Q: The target is hydroxymyristoyl-ACP dehydratase from Guyparkeria: MIDSPQPLAEWTPSPDMPVFRGHFPGNPLLPGAMLIDWAMSAYGDHLANTKAGGSGGADGVTAAPMAVRQARFPAPARPGIPLHLETQPARRGRTRLKVVATPAHGERHVVLDLLLEGQHTDPEATQ

The starting minibinder is: SILEIEIDKDNGEVRIRYSEEVSLEEALEILEALIKILLKNKKSKKVAKKLYKAFKKIYRKLKR

This is the structural model for those sequences.
């Protein structure tokens, strides 16, 4: 009923997605580029929904202003395994995004860890 | 960790580590995606160039 950590988004890549046939034969993996794109897009949607009650209030209509300072892929993301997007604040107004794989059997584990530069932190507080 | 990329845009340092378990093709795809993201930010162009150098090193390994 309640998983306590309130993920921003959830996604279970279907084993039938065509990308898994070519990426990679005998070792299907969700492309890291798709994982990054999903995480950044879902986070951008979250920000738009919490900041302006919809997509119309976000001045940065693109997610481009958030620079990536760190990208870690501690484990592969595999077909059919549910993914949860989680966020937490980090020092200097930065944000950490984690994508956590939640297999039905086995330990939950991180498959993507992004450290993002804040968009508009208090300029005096860090500089 | 199968692939870690750390970017310090303040001093332009980029650190990339990957295990033998990572597919070189996957590493190249991730680096390309990160380079595209960084090129949208004018202050990150030096870091993007360093990532591109790492991309070429991995590409040469794959070609062999």
């Amino acid at each position: 009923m309640i998983d306590s950590p309130q993920p921003l988004a959830e996604w279970t890549p279907s084993p039938d997605m065509p990308v898994f046939r070519g990426h990679f034969p005998g070792n299907p993996l969700l492309p890291g580029a798709m994982l990054i794109d999903w995480a950044m897009s879902a986070y951008g949607d979250h920000l738009a929904n919490t900041k302006a009650g919809g997509s119309g209030g976000a001045d940065g209509v693109t997610a481009a202003p958030m620079a990536v300072r760190q990208a870690r892929f501690p484990a592969p993301a595999r077909p059919g395994i549910p993914l949860h997007l989680e966020t937490q604040p980090a020092r200097r107004g930065r944000t950490r995004l984690k994508v956590v794989a939640t297999p039905a059997h086995g330990e939950r584990h991180v498959v993507l860890d992004l450290l993002l530069e804040g968009q508009h932190t208090d300029p005096e507080a860090t500089q | 960790s199968i692939l870690e990329i750390e970017i310090d845009k303040d001093n332009g340092e980029v650190r990339i580590r990957y295990s033998e378990e990572v597919s070189l093709e996957e590493a190249l795809e991730i680096l390309e995606a990160l380079i595209k993201i960084l090129l949208k930010n004018k202050k990150s162009k030096k870091v993007a160039k360093k990532l591109y150098k790492a991309f070429k090193k991995i590409y040469r390994k794959l070609k062999r």

A: Nothing here has been made or tested; all structures and binding effects are predictions.

Q: The first design pairs I7D with D10T. On the binder's strand, I7 lies against the target's R69 and hydrogen-bonds to its backbone, while D10, in a loop, forms a salt bridge with it. What happens?

A: The pair is predicted to impair binding and is dropped. The binder cannot be placed reliably, so neither mutation can be singled out.

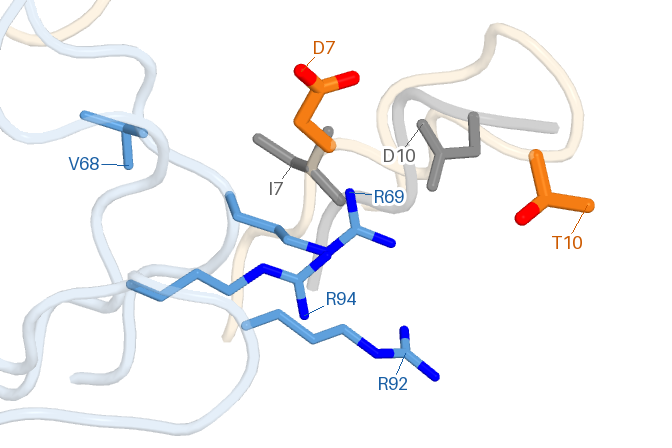
I7D and D10T near the target's V68, R69, R92 and R94, with old side chains gray, new ones orange and target residues blue. The close-ups each come from a single predicted structure, whose polar contacts are dashed; a bond that most other predictions lack is treated as absent in the text.

Q: What about A33F? The binder's A33, in its first helix, touches the target's own A33.

A: A predicted gain makes this the working design. F33 also reaches the target's I36 and D37, although the binder's L34 loses I36. The ring probably covers helix surface that alanine leaves open.

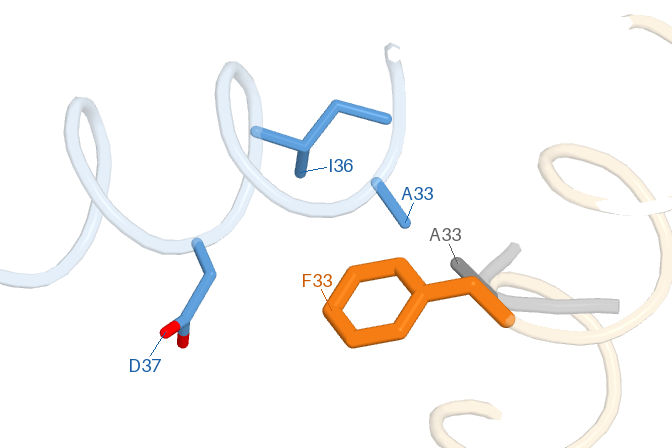
A33F with the target's A33, I36 and D37.

Q: The strand residue D8 forms a salt bridge with the target's R69. How does D8Q fare?

A: It is predicted to destabilize the complex, so D8 stays. Glutamine only grazes R69, and the binder's E6 loses a hydrogen bond to the target's Q70. The negative charge probably matters here.

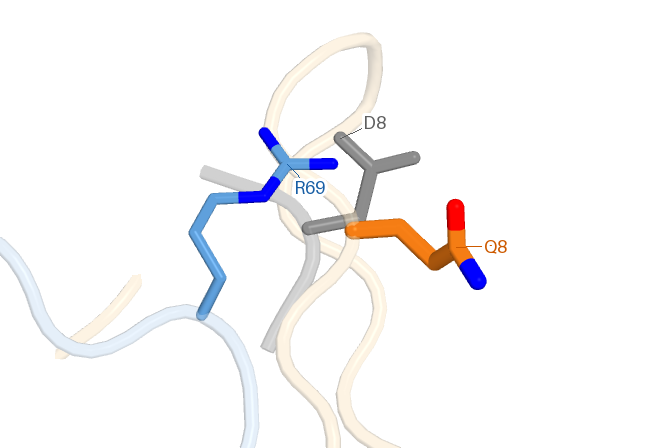
D8Q beside the target's R69.

Q: And S23P, in a binder loop resting against the target's F24?

A: It brings a large predicted gain and joins the working design. P23 keeps the F24 contact, and the binder's E26 now touches the target's L29. Those contacts hardly explain so much, though a side chain with more hydrocarbon may suit the aromatic ring better than serine.

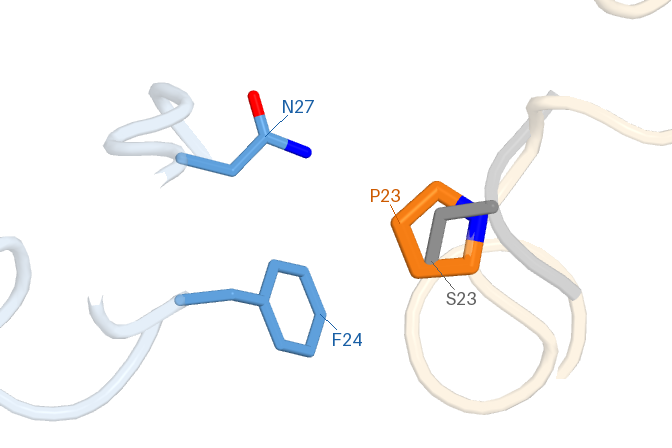
S23P near the target's F24 and N27.

Q: The binder's F33 covers the target's A33, I36 and D37. What does F33E do?

A: The result is a predicted loss, and F33 remains. Glutamate still touches A33 and I36, and the binder's L34 regains I36, but the new negative charge sits near D37 and probably repels it.

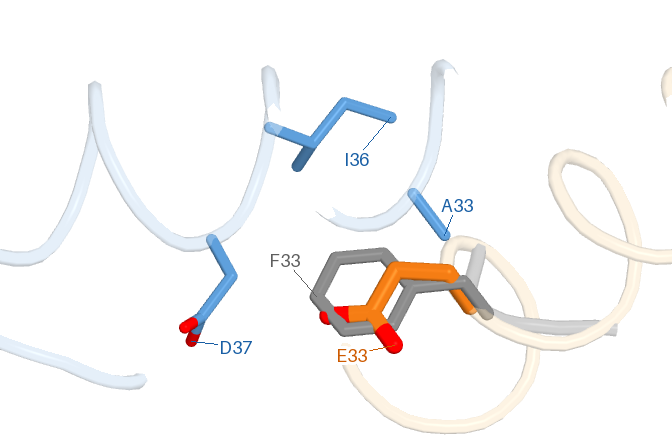
F33E with the target's A33, I36 and D37.

Q: Suppose F33L, at that same spot, comes with E26D. The binder's helical E26 hydrogen-bonds to the target's H23 and G32 backbone, and touches F24, L29 and P31.

A: Predicted binding is about the same, and neither is kept. D26 retains F24 and the G32 bond, but merely touches H23 and loses L29 and P31. L33 keeps A33 and I36, while the binder's E4 gains a salt bridge with the target's R72. A shorter acid and another hydrophobic residue seem tolerable together.

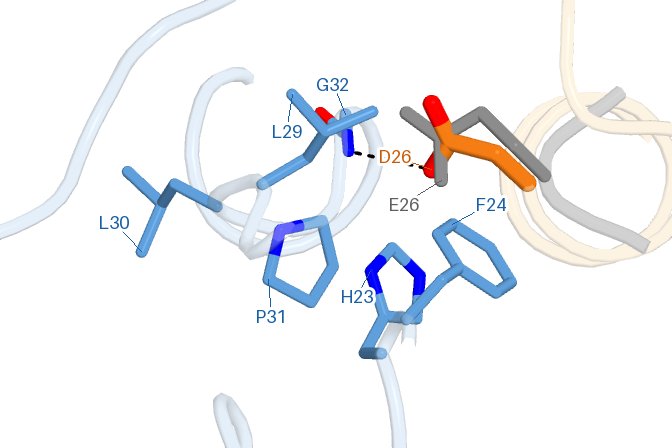
E26D among the target's H23, F24, L29, L30, P31 and G32.

Q: How about I5S with K40L? The binder's I5 pairs its backbone with the target's A71; K40, in the helix, has no consistent target contact.

A: They are predicted to destabilize the complex greatly and are discarded. No dependable binding arrangement emerges. Serine favors strands less than isoleucine and might loosen the pairing, but K40L could also contribute.

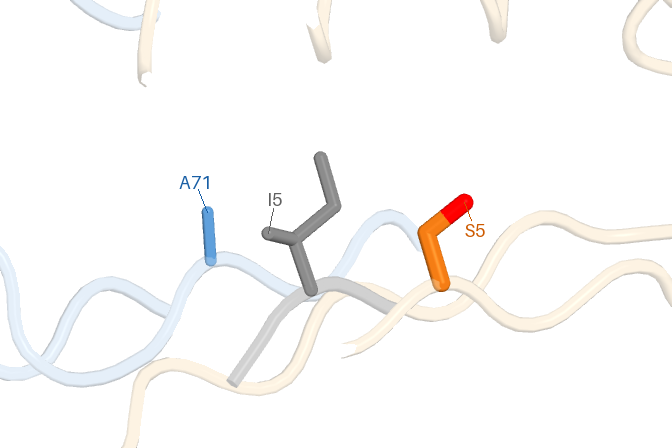
I5S near the target's A71, with the variant overlaid on the earlier design's pose.

Q: What if the binder's E26, bonded to the target's H23 and G32 and touching F24, L29 and P31, changes through E26S?

A: This is predicted to impair binding, so E26 stays. Serine retains only F24, and the E4 salt bridge to the target's R72 appears again. Serine probably lacks the reach and carboxylate to hold G32, which aspartate still manages.

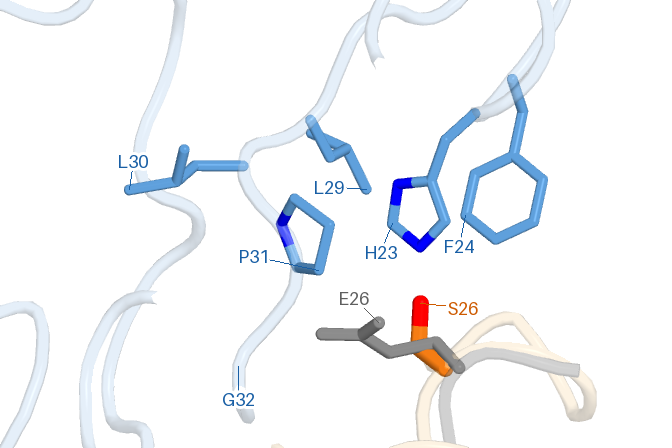
E26S among the target's H23, F24, L29, L30, P31 and G32.

Q: Another design combines I2L and N41E. The binder's I2 pairs with the target's F73 backbone and touches A75; N41, in a loop, has no regular partner.

A: Together they are predicted to stabilize the complex, and both enter the working design. L2 keeps its predecessor's contacts and adds the target's P76, while E41 reaches A67. Extra packing at either site could be responsible.

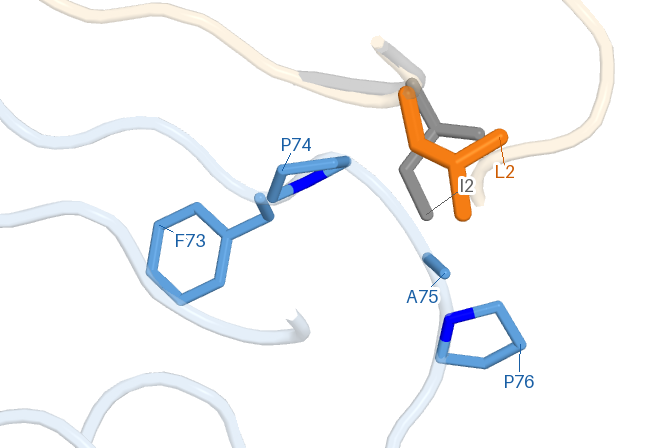
I2L beside the target's F73, P74, A75 and P76.

Q: The binder's E4 lies against the target's R72, and E41 against A67. What comes of E4D with E41R?

A: A predicted loss, so both are left behind. D4 forms a salt bridge with R72, R41 still touches A67, and the binder's K9 gains a salt bridge with the target's E117. These contacts do not explain the decline.

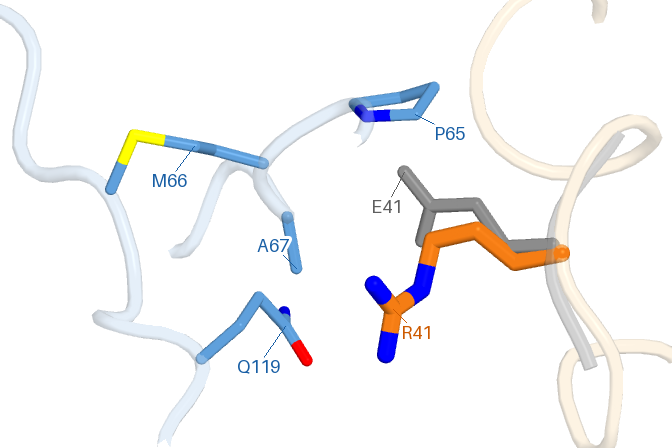
E41R near the target's P65, M66, A67 and Q119.

Q: And E41D, shortening the binder side chain that touches the target's A67?

A: Predicted binding hardly moves, and E41 is retained. Aspartate touches the target's Q119 instead, suggesting that the A67 contact is replaceable.

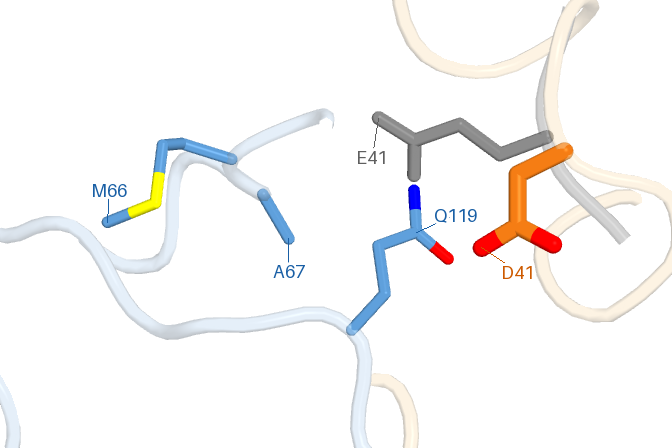
E41D near the target's M66, A67 and Q119.

Q: What does P23K do where the binder's proline meets the target's F24?

A: There is no clear predicted change; P23 stays. Lysine also rests against F24, though the binder's E26 loses the target's L29. Neither that contact nor proline's rigidity seems essential, and lysine's hydrocarbon stem may substitute for the ring.

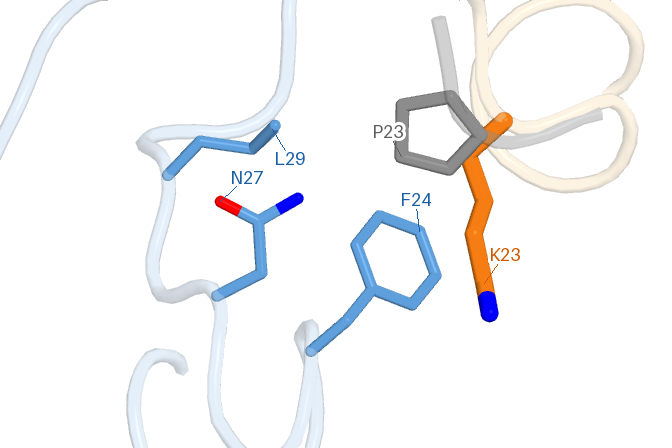
P23K near the target's F24, N27 and L29.

Q: The binder's strand residue E6 touches the target's Q70 and forms a salt bridge with R72. How does E6Y fare?

A: It is predicted to leave binding much as it is, and is not adopted. Tyrosine keeps Q70 and hydrogen-bonds to the target's R69, perhaps offsetting the lost bridge.

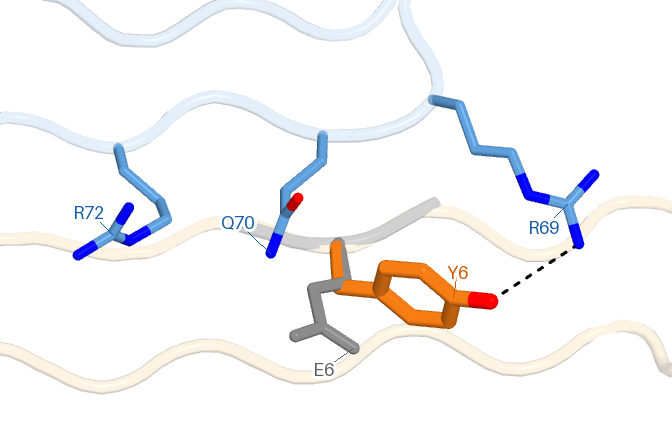
E6Y with the target's R69, Q70 and R72.

Q: What if E6Y, replacing that partner of Q70 and R72, comes with E29V? The binder's helical E29 hydrogen-bonds to the target's H23.

A: The predicted loss is large, and the working design stands. Y6 again engages R69 and Q70, and the binder's D8 now lies against R69. V29 only brushes the target's A33, while the binder's E26 loses the target's L29. Since E6Y alone is neutral, E29V is the likely cause: valine's side chain cannot hydrogen-bond to H23.

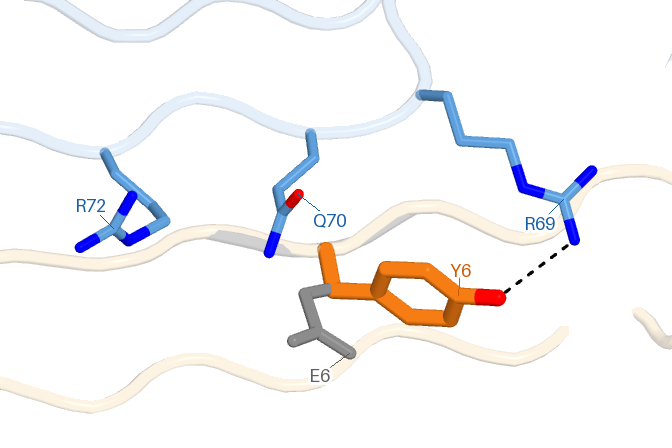
E6Y, from the paired design, with the target's R69, Q70 and R72.

Q: The binder's loop residue D10 now only skims the target's R69. What about D10N?

A: The prediction is essentially unchanged, so D10 stays. Asparagine finds no lasting contact, and this charge appears dispensable. That hints at I7D behind the first design's loss, although threonine and the surrounding design differ.

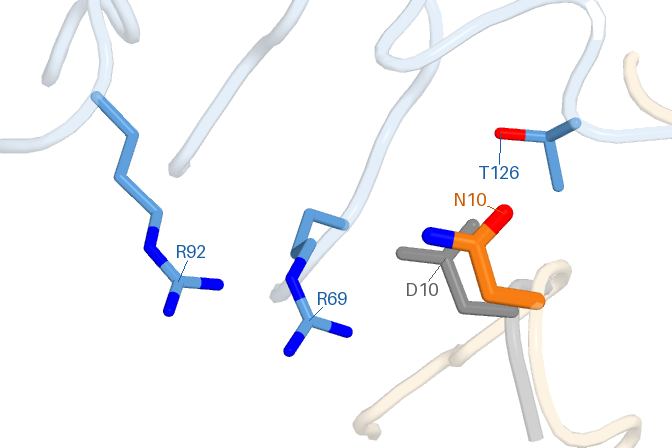
D10N near the target's R69, R92 and T126.

Q: And E6Q, neutralizing the binder residue that touches the target's Q70 and bridges to R72?

A: Neither a gain nor a loss is predicted, and E6 remains. Glutamine keeps Q70 without the salt bridge, so that bridge probably contributes little, even in the tyrosine comparison.

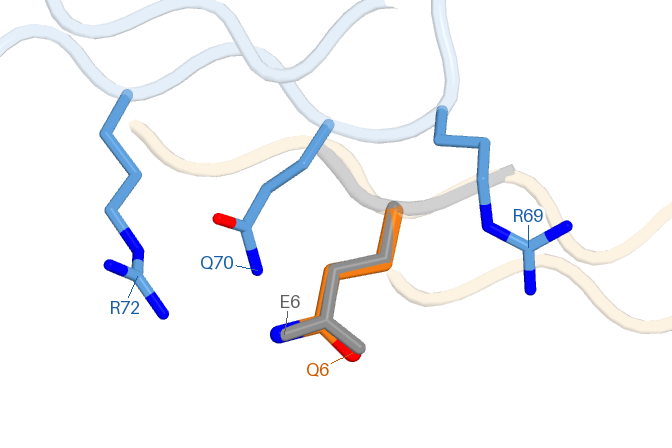
E6Q with the target's R69, Q70 and R72.

Q: Which design is best overall?

A: The one carrying I2L, S23P, A33F and N41E. It is predicted to bind far better than the start, with a confidently modelled interface.

Its sequence is: SLLEIEIDKDNGEVRIRYSEEVPLEEALEILEFLIKILLKEKKSKKVAKKLYKAFKKIYRKLKR

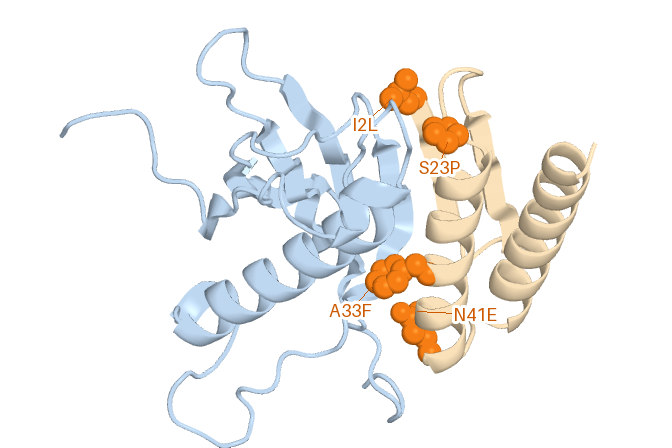
The final complex, with the target pale blue, the binder pale orange and side chains that differ from the start as orange spheres.

Q: What does this target want from a binder?

A: The predictions favor a strand, binder residues 2 to 7, whose backbone pairs with the target's R69, A71 and F73. Keep its hydrophobic residues at 5 and 7, although the evidence comes from paired mutations, and an acid at 8 for R69. Leucine at 2 and glutamate at 41 are favored together, with aspartate also acceptable at 41.

Against the target's F24, binder position 23 does better with proline or lysine than serine. The binder's helix needs an acid at 26 for the target's G32 backbone, and probably a hydrogen-bonding residue such as glutamate at 29 for H23. At 33, a bulky hydrophobic side chain suits the target's A33 and I36.

The predictions argue against negative charge facing the target's D37, serine at binder position 26 and valine at 29. Binder positions 6 and 10 look more forgiving, and extra salt bridges alone do not ensure better predicted binding.